Tuning an antibody against a phage tail protein

The target was phage tail protein E from Desulfovibrio, or possibly one domain of it: MEPIVIKLTVPLTHGAETITELRITRRPTAGDLRGVKISELTFDDIITVASRLVALPPSVLNTMDLSDFTELSGVIGAFFGSGQPTGMTL

The starting binder was an antibody Fv, made of a heavy and a light variable domain: VH: EVQLVQSGAEVKKPGESLKISCKASGYTSTPDFIGWVRQMPGKGLEWMGIILPYWSVARYSPSFQGQVTISADKSISTAYLQWSSLKASDTAMYYCARGKNLLSPYDYWGQGTLVTVSS VL: DIQMTQSPSSLSASVGDRVTITCQASQDVIFKLNWYQQKPGKAPKLLIYDADKLQTGVPSRFSGSGSGTDFTLTISSLQPEDIATYYCQQASFSFGITFGQGTKVEIK

The two are predicted to dock like this:
């Protein structure tokens, strides 16, 4: 249906394109978590999941303004269920 | 302005089911998350979970996983909190609250729904 | 698990007094720290977000400070309408959301 749209406060550059918003068009699948340790999520793990969901390379997402990345992370964080071991870190 | 209007107070017996609601209004185009917070009589605030209604994606506090169901109907901008079998210990005030995402503060709150479960 | 411990659990102060409430996290991890006010019989209300940012419409006598595991809410000059219970709250990717146990503030 309608995508989740995150308006960027600082646009991204990908090749010749300027990106002013991120669009999450689907729920994550098991494949989106491939290589990701849910119990010990790292910054790189969050970038990995985010890049799969918004279809942008990690190298582009690594240039995000921190406030924009925090908003994206907050949206993605809802997909990780309860029952995970305590002590996971971002 | 965002407003959250919750369903009315409930008086129930142990073992009965219950579904309470939180209707959001005043939204524009930004998707909002709805959190559920329990406050037992004379006690503090306890986070139960959060839902993104548009996608029906919910995350539960470990303390409440399997104890309640958080759901939503995006067509009427309503989130729900549901018990299949109430216990006396479920007697509490239940608030819904809005945030932009999991990491955002709750900047709008519903008026609360008092649930009383007694034999 | 991350626990948020507030001190004191309750206090009484006179109108005009400076009031300080502390909140301590059980783990030194990255999280967002917010403060809420709940007046008797009312829903909670956001006061301070991101440790030190004042929410719109909140009087300037309220302020927040702190980082890491130790955070403080300050009321520079207590008013009668500030009778309430105050809660700190962490939000993090790893732990979701946790509230402190609350601090009840009363007027002498």
């Amino acid at each position: 249906m309608e995508p989740i749209v995150i308006k960027l406060t600082v646009p991204l550059t990908h090749g010749a394109e300027t990106i002013t918003e991120l669009r999450i068009t689907r729920r994550p699948t098991a494949g989106d978590l491939r290589g990701v340790k849910i119990s010990e999520l790292t910054f790189d793990d969050i970038i990995t999941v985010a890049s799969r969901l918004v279809a942008l390379p990690p190298s582009v997402l690594n240039t995000m303004d921190l406030s924009d990345f925090t908003e994206l992370s907050g949206v993605i964080g809802a997909f990780f269920g309860s029952g995970q071991p305590t002590g996971m870190t971002l | 302005e965002v407003q959250l209007v919750q369903s009315g107070a409930e008086v129930k017996k142990p073992g009965e089911s219950l579904k309470i609601s939180c209707k959001a209004s005043g939204y524009t185009s930004t998707p909002d998350f709805i959190g559920w917070v329990r406050q037992m009589p004379g006690k503090g605030l306890e986070w139960m979970g959060i839902i993104l209604p548009y996608w029906s994606v919910a995350r539960y506090s470990p303390s409440f996983q399997g104890q309640v169901t958080i759901s939503a109907d995006k067509s009427i901008s309503t989130a729900y909190l549901q018990w299949s079998s109430l216990k006396a210990s479920d007697t509490a005030m239940y608030y819904c609250a809005r945030g932009k995402n999991l990491l955002s503060p709750y900047d709008y709150w519903g008026q609360g729904t008092l649930v009383t479960v007694s034999s | 698990d991350i626990q948020m411990t507030q001190s004191p659990s309750s206090l009484s102060a006179s109108v005009g007094d400076r009031v300080t409430i502390t909140c301590q996290a059980s783990q030194d991890v990255i999280f967002k720290l917010n403060w809420y006010q709940q007046k008797p019989g009312k829903a909670p209300k956001l006061l301070i977000y991101d440790a030190d940012k004042l929410q719109t419409g909140v009087p300037s006598r309220f302020s927040g400070s702190g980082s890491g595991t130790d955070f403080t809410l300050t009321i520079s000059s207590l008013q009668p309408e500030d009778i309430a219970t105050y809660y700190c709250q962490q939000a993090s990717f790893s732990f979701g959301i946790t509230f402190g146990q609350g601090t009840k503030v009363e007027i002498k």

Below, H: and L: mark the binder's heavy and light chains, and residues without a prefix belong to the target. Numbering runs sequentially along each chain, not by an antibody scheme. All the structures and binding effects here came from calculation, and none was measured.

The site centered on a helical stretch from T70 to F79 and the loop after it. On one side lay the target's N-terminus and I24 to R27, and on the other E40, L41, I46 and L66. In the starting model, CDR-H1 and CDR-H2 covered the N-terminal side and the end of the helix, CDR-H3 lay along the helix, and CDR-L3 reached toward L41.

The first trial combined H:L52W with L:F95N. H:L52 rested against I4, while L:F95 had no consistent contact with the target. Predicted binding was weaker, and the variant could not be placed on the target with confidence. Tryptophan may have been too bulky beside I4, or the light chain loop may have missed its phenylalanine.

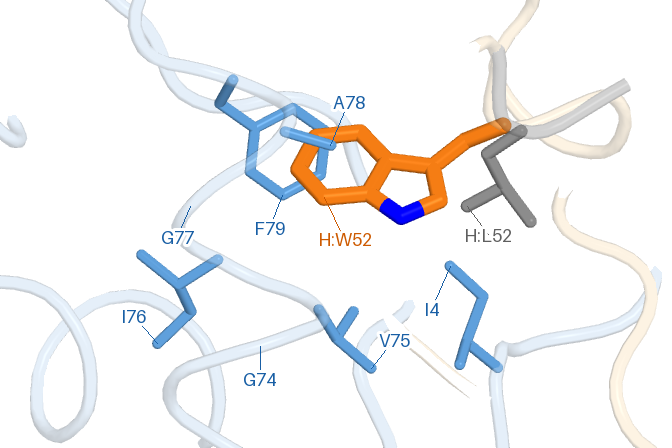
H:L52W laid onto the earlier pose near I4 and G74 to F79, with the old side chain gray, the new one orange and target residues blue. In every panel, a dashed line is a polar contact in that particular model; the text follows the consensus of the predictions, so the two can differ.

Trial 2 paired H:R59Y with L:K32H. H:R59 hydrogen bonded to the backbone of G77 and F80 and lay against A78, F80 and G81, whereas L:K32 only grazed T70. The calculation disfavored the pair and gave no reliable pose. Arginine suits the end of a helix, where backbone carbonyls need hydrogen bond donors, and tyrosine probably could not fill that role, though the histidine may also have mattered.

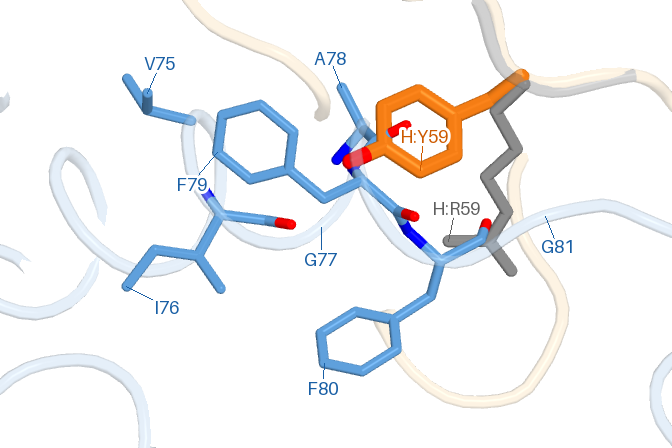
H:R59Y overlaid on the earlier pose, beside target residues V75 to G81.

Next came L:F93I and L:F95L. L:F93 nestled among L41, I46, I76, G77 and F80, and L:F95 had no regular partner. Computed binding went down, again without a trustworthy pose. Both replacements were still hydrophobic, which suggested that the size or shape of at least one ring mattered.

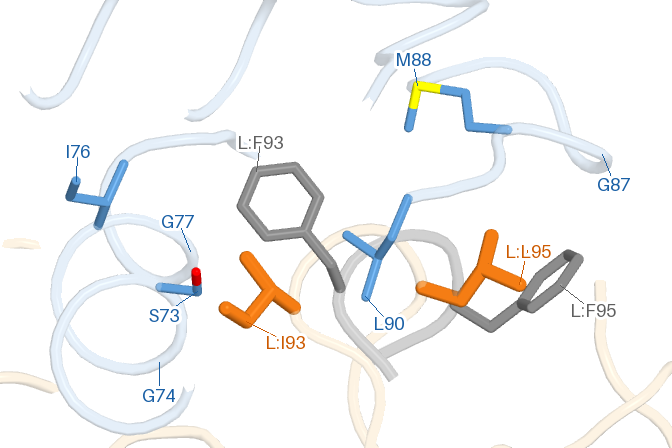
L:F93I and L:F95L placed on the earlier pose, with target residues including S73, I76 and G77.

Trial 4 made H:A58S, at a residue that brushed A78, together with L:F95Y. The result was a predicted loss, with the binder's placement uncertain. Each mutation merely added a hydroxyl group, and the known contacts did not explain the cost.

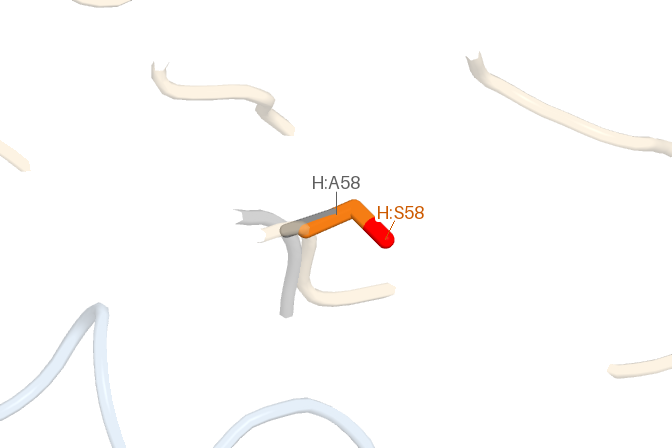
H:A58S, with no target residue near enough to be drawn.

Trial 5 brought together H:P31L, H:L103F and L:V29I. H:P31 touched I4, H:L103 sat against S73 and G74, and L:V29 made no lasting contact. The set was predicted to destabilize the complex, and no dependable pose emerged. All three side chains grew, so crowding was a plausible cause, perhaps where H:L103 already lay close to the helix.

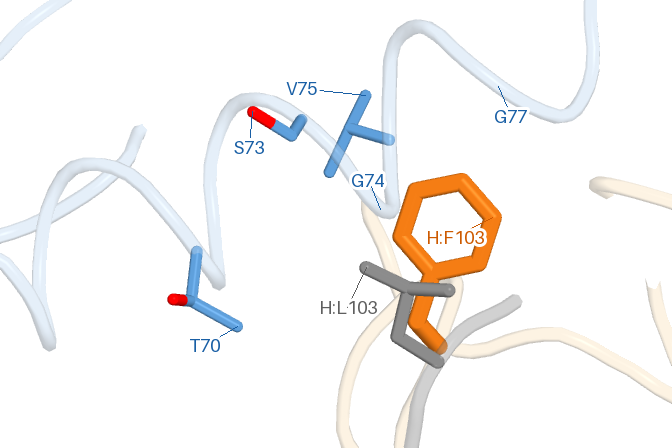
H:L103F set onto the earlier pose, near T70, S73, G74, V75 and G77.

Trial 6 changed CDR-H3 with H:K100R and H:Y106F. Neither original residue had a steady hold on the target. Computed binding went up, and this became the best design so far. H:R100 formed a salt bridge with E71, and its neighbor H:N101 gained a hydrogen bond to the same glutamate, while H:V57 lost touch with R27. Arginine reaches slightly farther than lysine and can meet both oxygens of a carboxylate, which may explain the gain. H:F106 made no regular contact, but an indirect contribution could not be excluded.

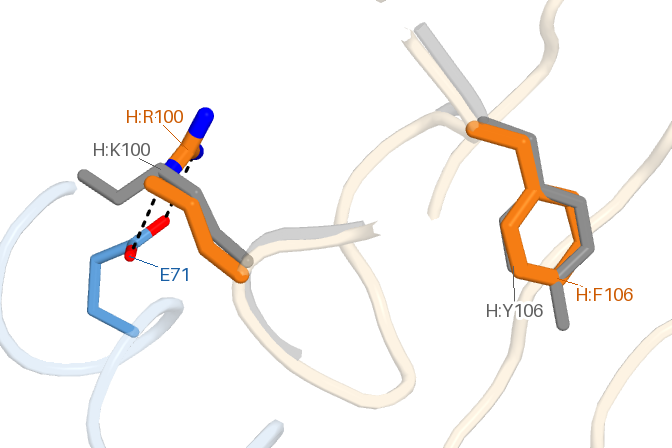
H:K100R and H:Y106F, shown with the target's E71.

Trial 7 added a single mutation, L:S94N, at a serine with no consistent target contact. It was predicted to stabilize the complex and was kept. The asparagine hydrogen bonded to the backbone of L41, and H:L103 picked up T70. The longer amide side chain apparently bridged a gap that serine could not, securing CDR-L3 right beside L:F93.

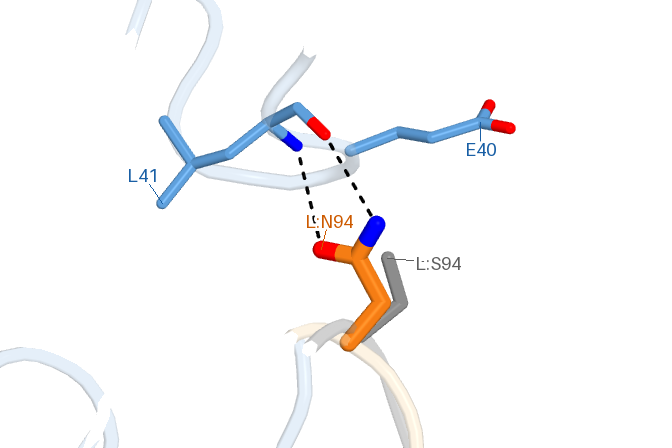
L:S94N alongside target residues E40 and L41.

Trial 8 tested L:K32F, where the lysine by now rested against T70. Predicted binding was weaker than for the best design so far. Phenylalanine also touched T70 but found no new partner. A flexible, charged side chain may have suited this partly polar surface better than a rigid ring.

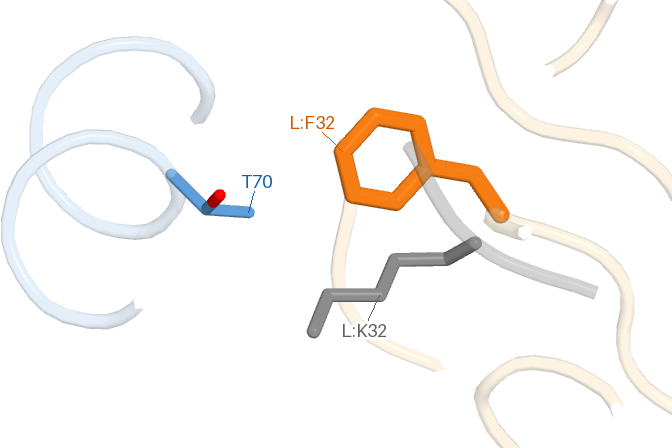
L:K32F next to the target's T70.

In trial 9 the mutation was H:W55E. The tryptophan lay among M1, I4, I24, T25, R26, R27 and F79 and hydrogen bonded to the backbone of E2. This was a large predicted loss, and the model no longer settled on a credible pose. The nearby arginines might seem to invite a glutamate, but the ring had covered their nonpolar portions as well as several hydrophobic residues. A small, charged side chain presumably could not replace that surface.

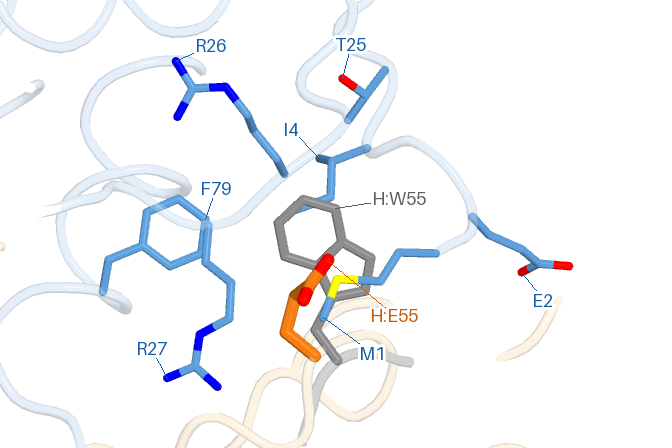
H:W55E superimposed on the earlier pose, among M1, E2, I4, T25 to R27 and F79.

Trial 10 combined H:P53V, H:D107R and L:I30L. The two heavy chain residues had no steady target contacts, and L:I30 just skimmed F43. The calculation favored the trio, which was carried forward. None of the new side chains held the target directly, but the pose shifted, bringing L:F31 against L66 and L:N94 against E40. The gain may have come from reshaped loops seating the binder differently, and it could not be assigned to any one mutation.

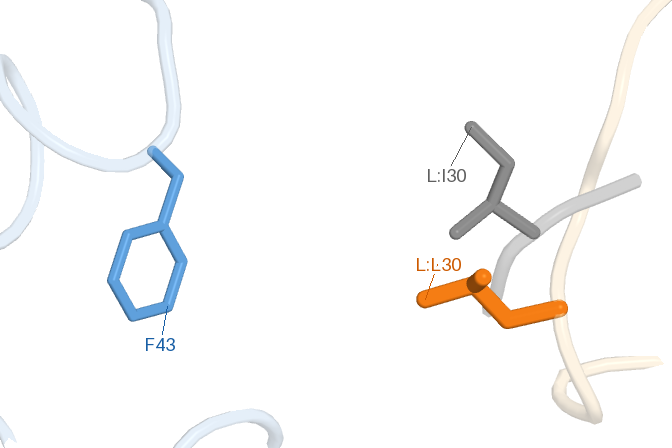
L:I30L with the target's F43.

Trial 11 joined L:K32F to L:F93L. L:K32 touched T70, and L:F93 was surrounded by L41, I46, S73, I76, G77 and F80. Computed binding fell. L:F32 kept T70, while L:L93 kept I46 and S73 and found F43 but let go of the rest. H:N101 also stopped resting against E71. New contacts from H:F33 to V75, H:L102 to A78 and L:L30 to F43 evidently did not make up the difference, perhaps because leucine underfilled the pocket.

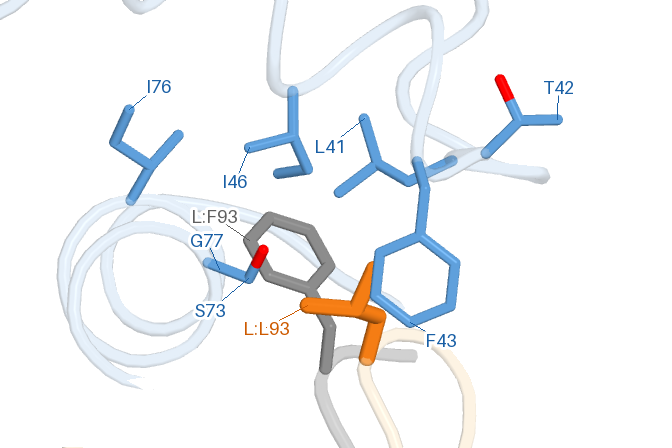
L:F93L amid target residues including L41, F43, I46, S73 and I76.

Trial 12 paired L:F93L, in that same pocket, with L:I97T, at a residue with no regular target contact. Predicted binding was much weaker. The leucine reached only L41 and I46, and the threonine engaged nothing consistently. H:V57 lost R27, a contact that came and went between models, and H:N101 drew back from E71. Losing the ring's reach to the helix was a likely cause, though the threonine could have contributed.

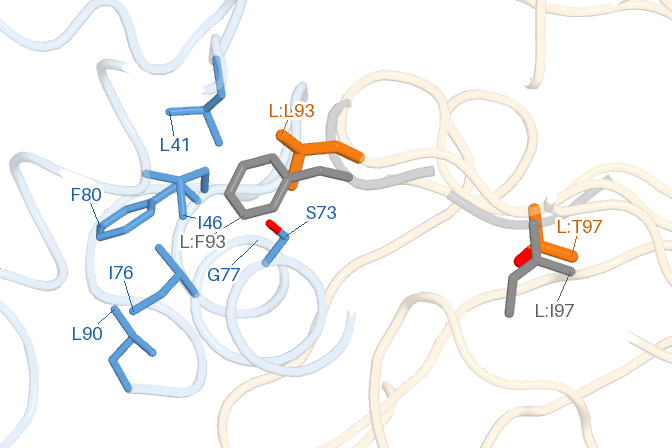
L:F93L and L:I97T, with target residues including L41, I46, I76 and F80.

For trial 13, H:G99A accompanied L:K32F. The glycine had no stable target contact, and the lysine leaned on T70. The pair was predicted to destabilize the complex strongly. L:F32 still met T70 and H:A99 found no partner, while H:N101 lost its close fit with E71. Since L:K32F alone had cost less, albeit in an earlier design, the added methyl group may have distorted the base of CDR-H3.

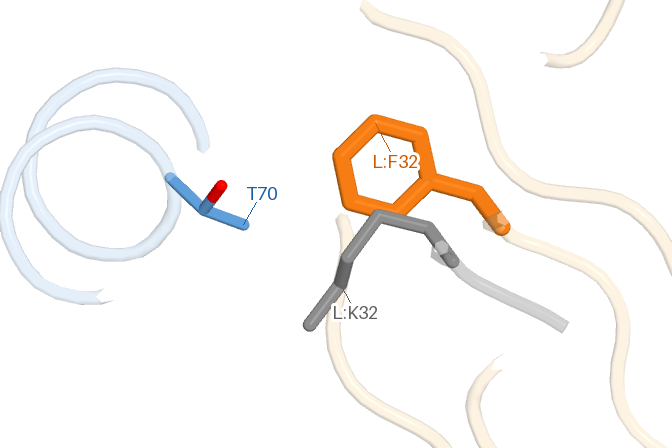
L:K32F and the neighboring target residue T70.

Trial 14 made L:K32F, L:F93L and L:F95H. The old residues respectively touched T70, filled the pocket and grazed E40. The combination was disfavored by the calculation. L:F32 contacted F43 and T70, L:L93 contacted F43, I46 and S73, and the histidine had no steady partner. L:L30 gained F43 and L:N94 settled against L41, but H:N101 again eased off E71. As in trial 11, contacts gathered around F43 seemed a poor trade for those with I76, G77 and F80.

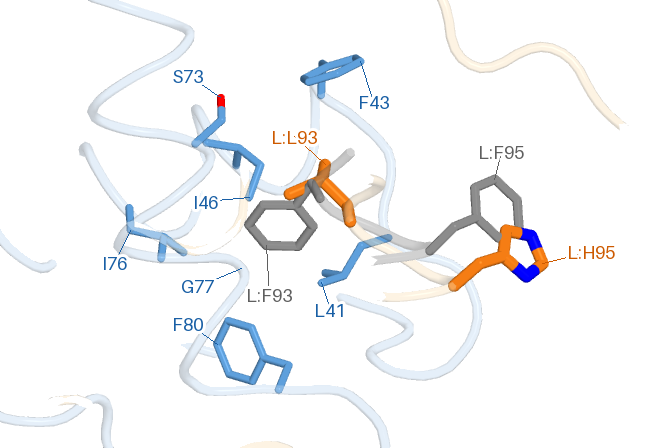
L:F93L and L:F95H near L41, F43, I46, S73, I76, G77 and F80.

Trial 15 took L:F93L by itself, replacing the ring that spanned from L41 and I46 to the helix and F80. Computed binding dropped sharply. Leucine retained only L41 and I46, and the fit loosened elsewhere too: H:N101 against E71, H:L103 against T70 and L:F31 against L66. With no other mutation involved, this loss belonged to position 93. The broad, flat ring probably both filled the pocket and steadied the binder on the helix.

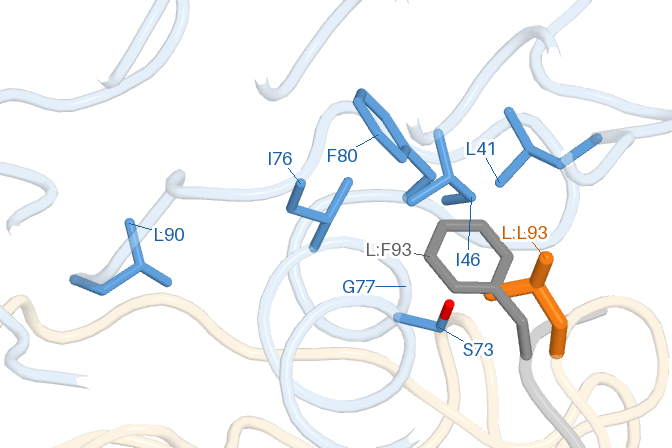
L:F93L with target residues including L41, I46, S73, I76, G77 and F80.

Trial 16 coupled L:F93L in the pocket with L:A91L, at an alanine lacking any steady target contact. The outcome was a predicted loss, though smaller than with L:F93L alone. L:L93 again reached just L41 and I46, and L:L91 did not engage the target. L:N94 moved against L41, while H:N101 and L:F31 slipped from E71 and L66. The extra bulk at position 91 may have propped up the loop without substituting for the ring.

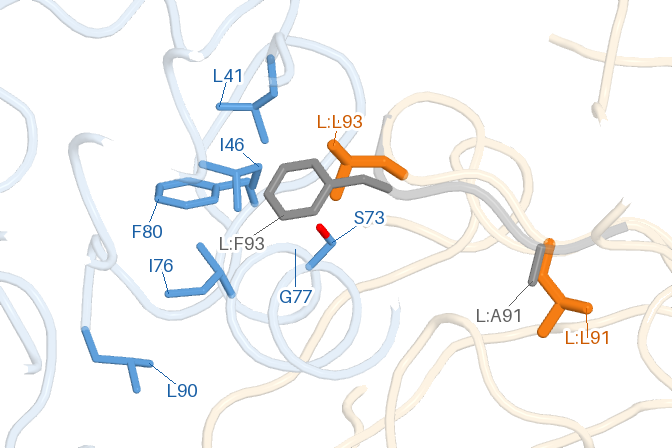
L:F93L and L:A91L, with target residues including L41, I46, I76 and F80.

Trial 17 returned to the heavy chain with H:P31I, where the proline lay against I4. Predicted binding weakened. Isoleucine kept I4 and even added V5, although H:V57 lost R27. Proline's rigid backbone may have held CDR-H1 in a useful shape, which would also fit the result for the set containing H:P31L.

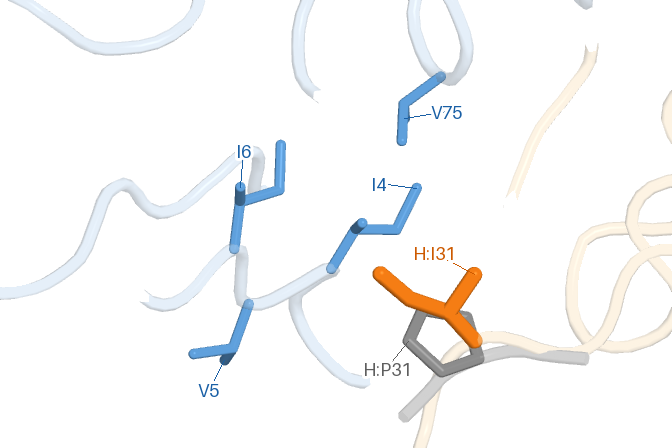
H:P31I beside I4, V5, I6 and V75.

Trial 18 combined H:Y54S with H:A58I. The tyrosine rested on E2, and the alanine lightly touched A78. This was a predicted gain, and both mutations were kept. The serine made no steady contact, the isoleucine still only brushed A78, and H:V57 parted from R27. The contacts did not explain the improvement, although a change in how CDR-H2 presented H:W55 and H:R59 was one possibility.

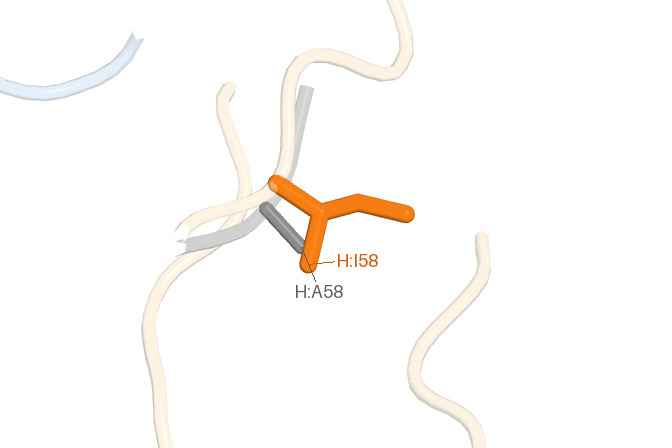
H:A58I, with no target residue close enough to appear.

That design was the best overall, with a confidently modelled interface and far stronger predicted binding than the start. It carried H:P53V, H:Y54S, H:A58I, H:K100R, H:Y106F, H:D107R, L:I30L and L:S94N.

Its sequence was: VH: EVQLVQSGAEVKKPGESLKISCKASGYTSTPDFIGWVRQMPGKGLEWMGIILVSWSVIRYSPSFQGQVTISADKSISTAYLQWSSLKASDTAMYYCARGRNLLSPFRYWGQGTLVTVSS VL: DIQMTQSPSSLSASVGDRVTITCQASQDVLFKLNWYQQKPGKAPKLLIYDADKLQTGVPSRFSGSGSGTDFTLTISSLQPEDIATYYCQQASFNFGITFGQGTKVEIK

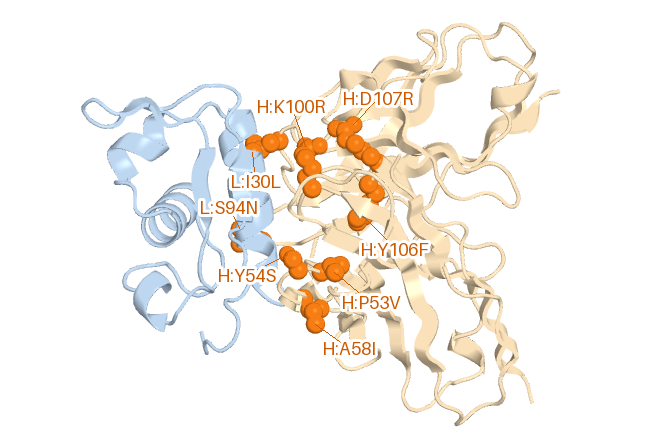
The whole final complex, with the target pale blue, the binder pale orange and side chains that differ from the start as orange spheres.

Against this target, the predictions favor a large aromatic anchor on each side of the helix: tryptophan at H:55, over I4, I24 to R27 and F79, and phenylalanine at L:93, between L41, I46, I76 and F80. Between them, the best model had H:F33, H:L102 and H:L103 lying along the helix, with H:L102 bonded backbone to backbone with G74. The favored polar contacts were arginine at H:100 and asparagine at H:101 for E71, arginine at H:59 for the backbone at the helix end, and asparagine at L:94 for the backbone of L41.

The calculations argue against leucine at L:93, glutamate at H:55, phenylalanine at L:32 and isoleucine at H:31, each tested alone. More tentatively, they favor keeping H:G99 and L:F95, whose replacements appeared only in combinations with weaker predicted binding. Residues with little direct contact were worth varying, but no design that gave up either aromatic anchor came out ahead.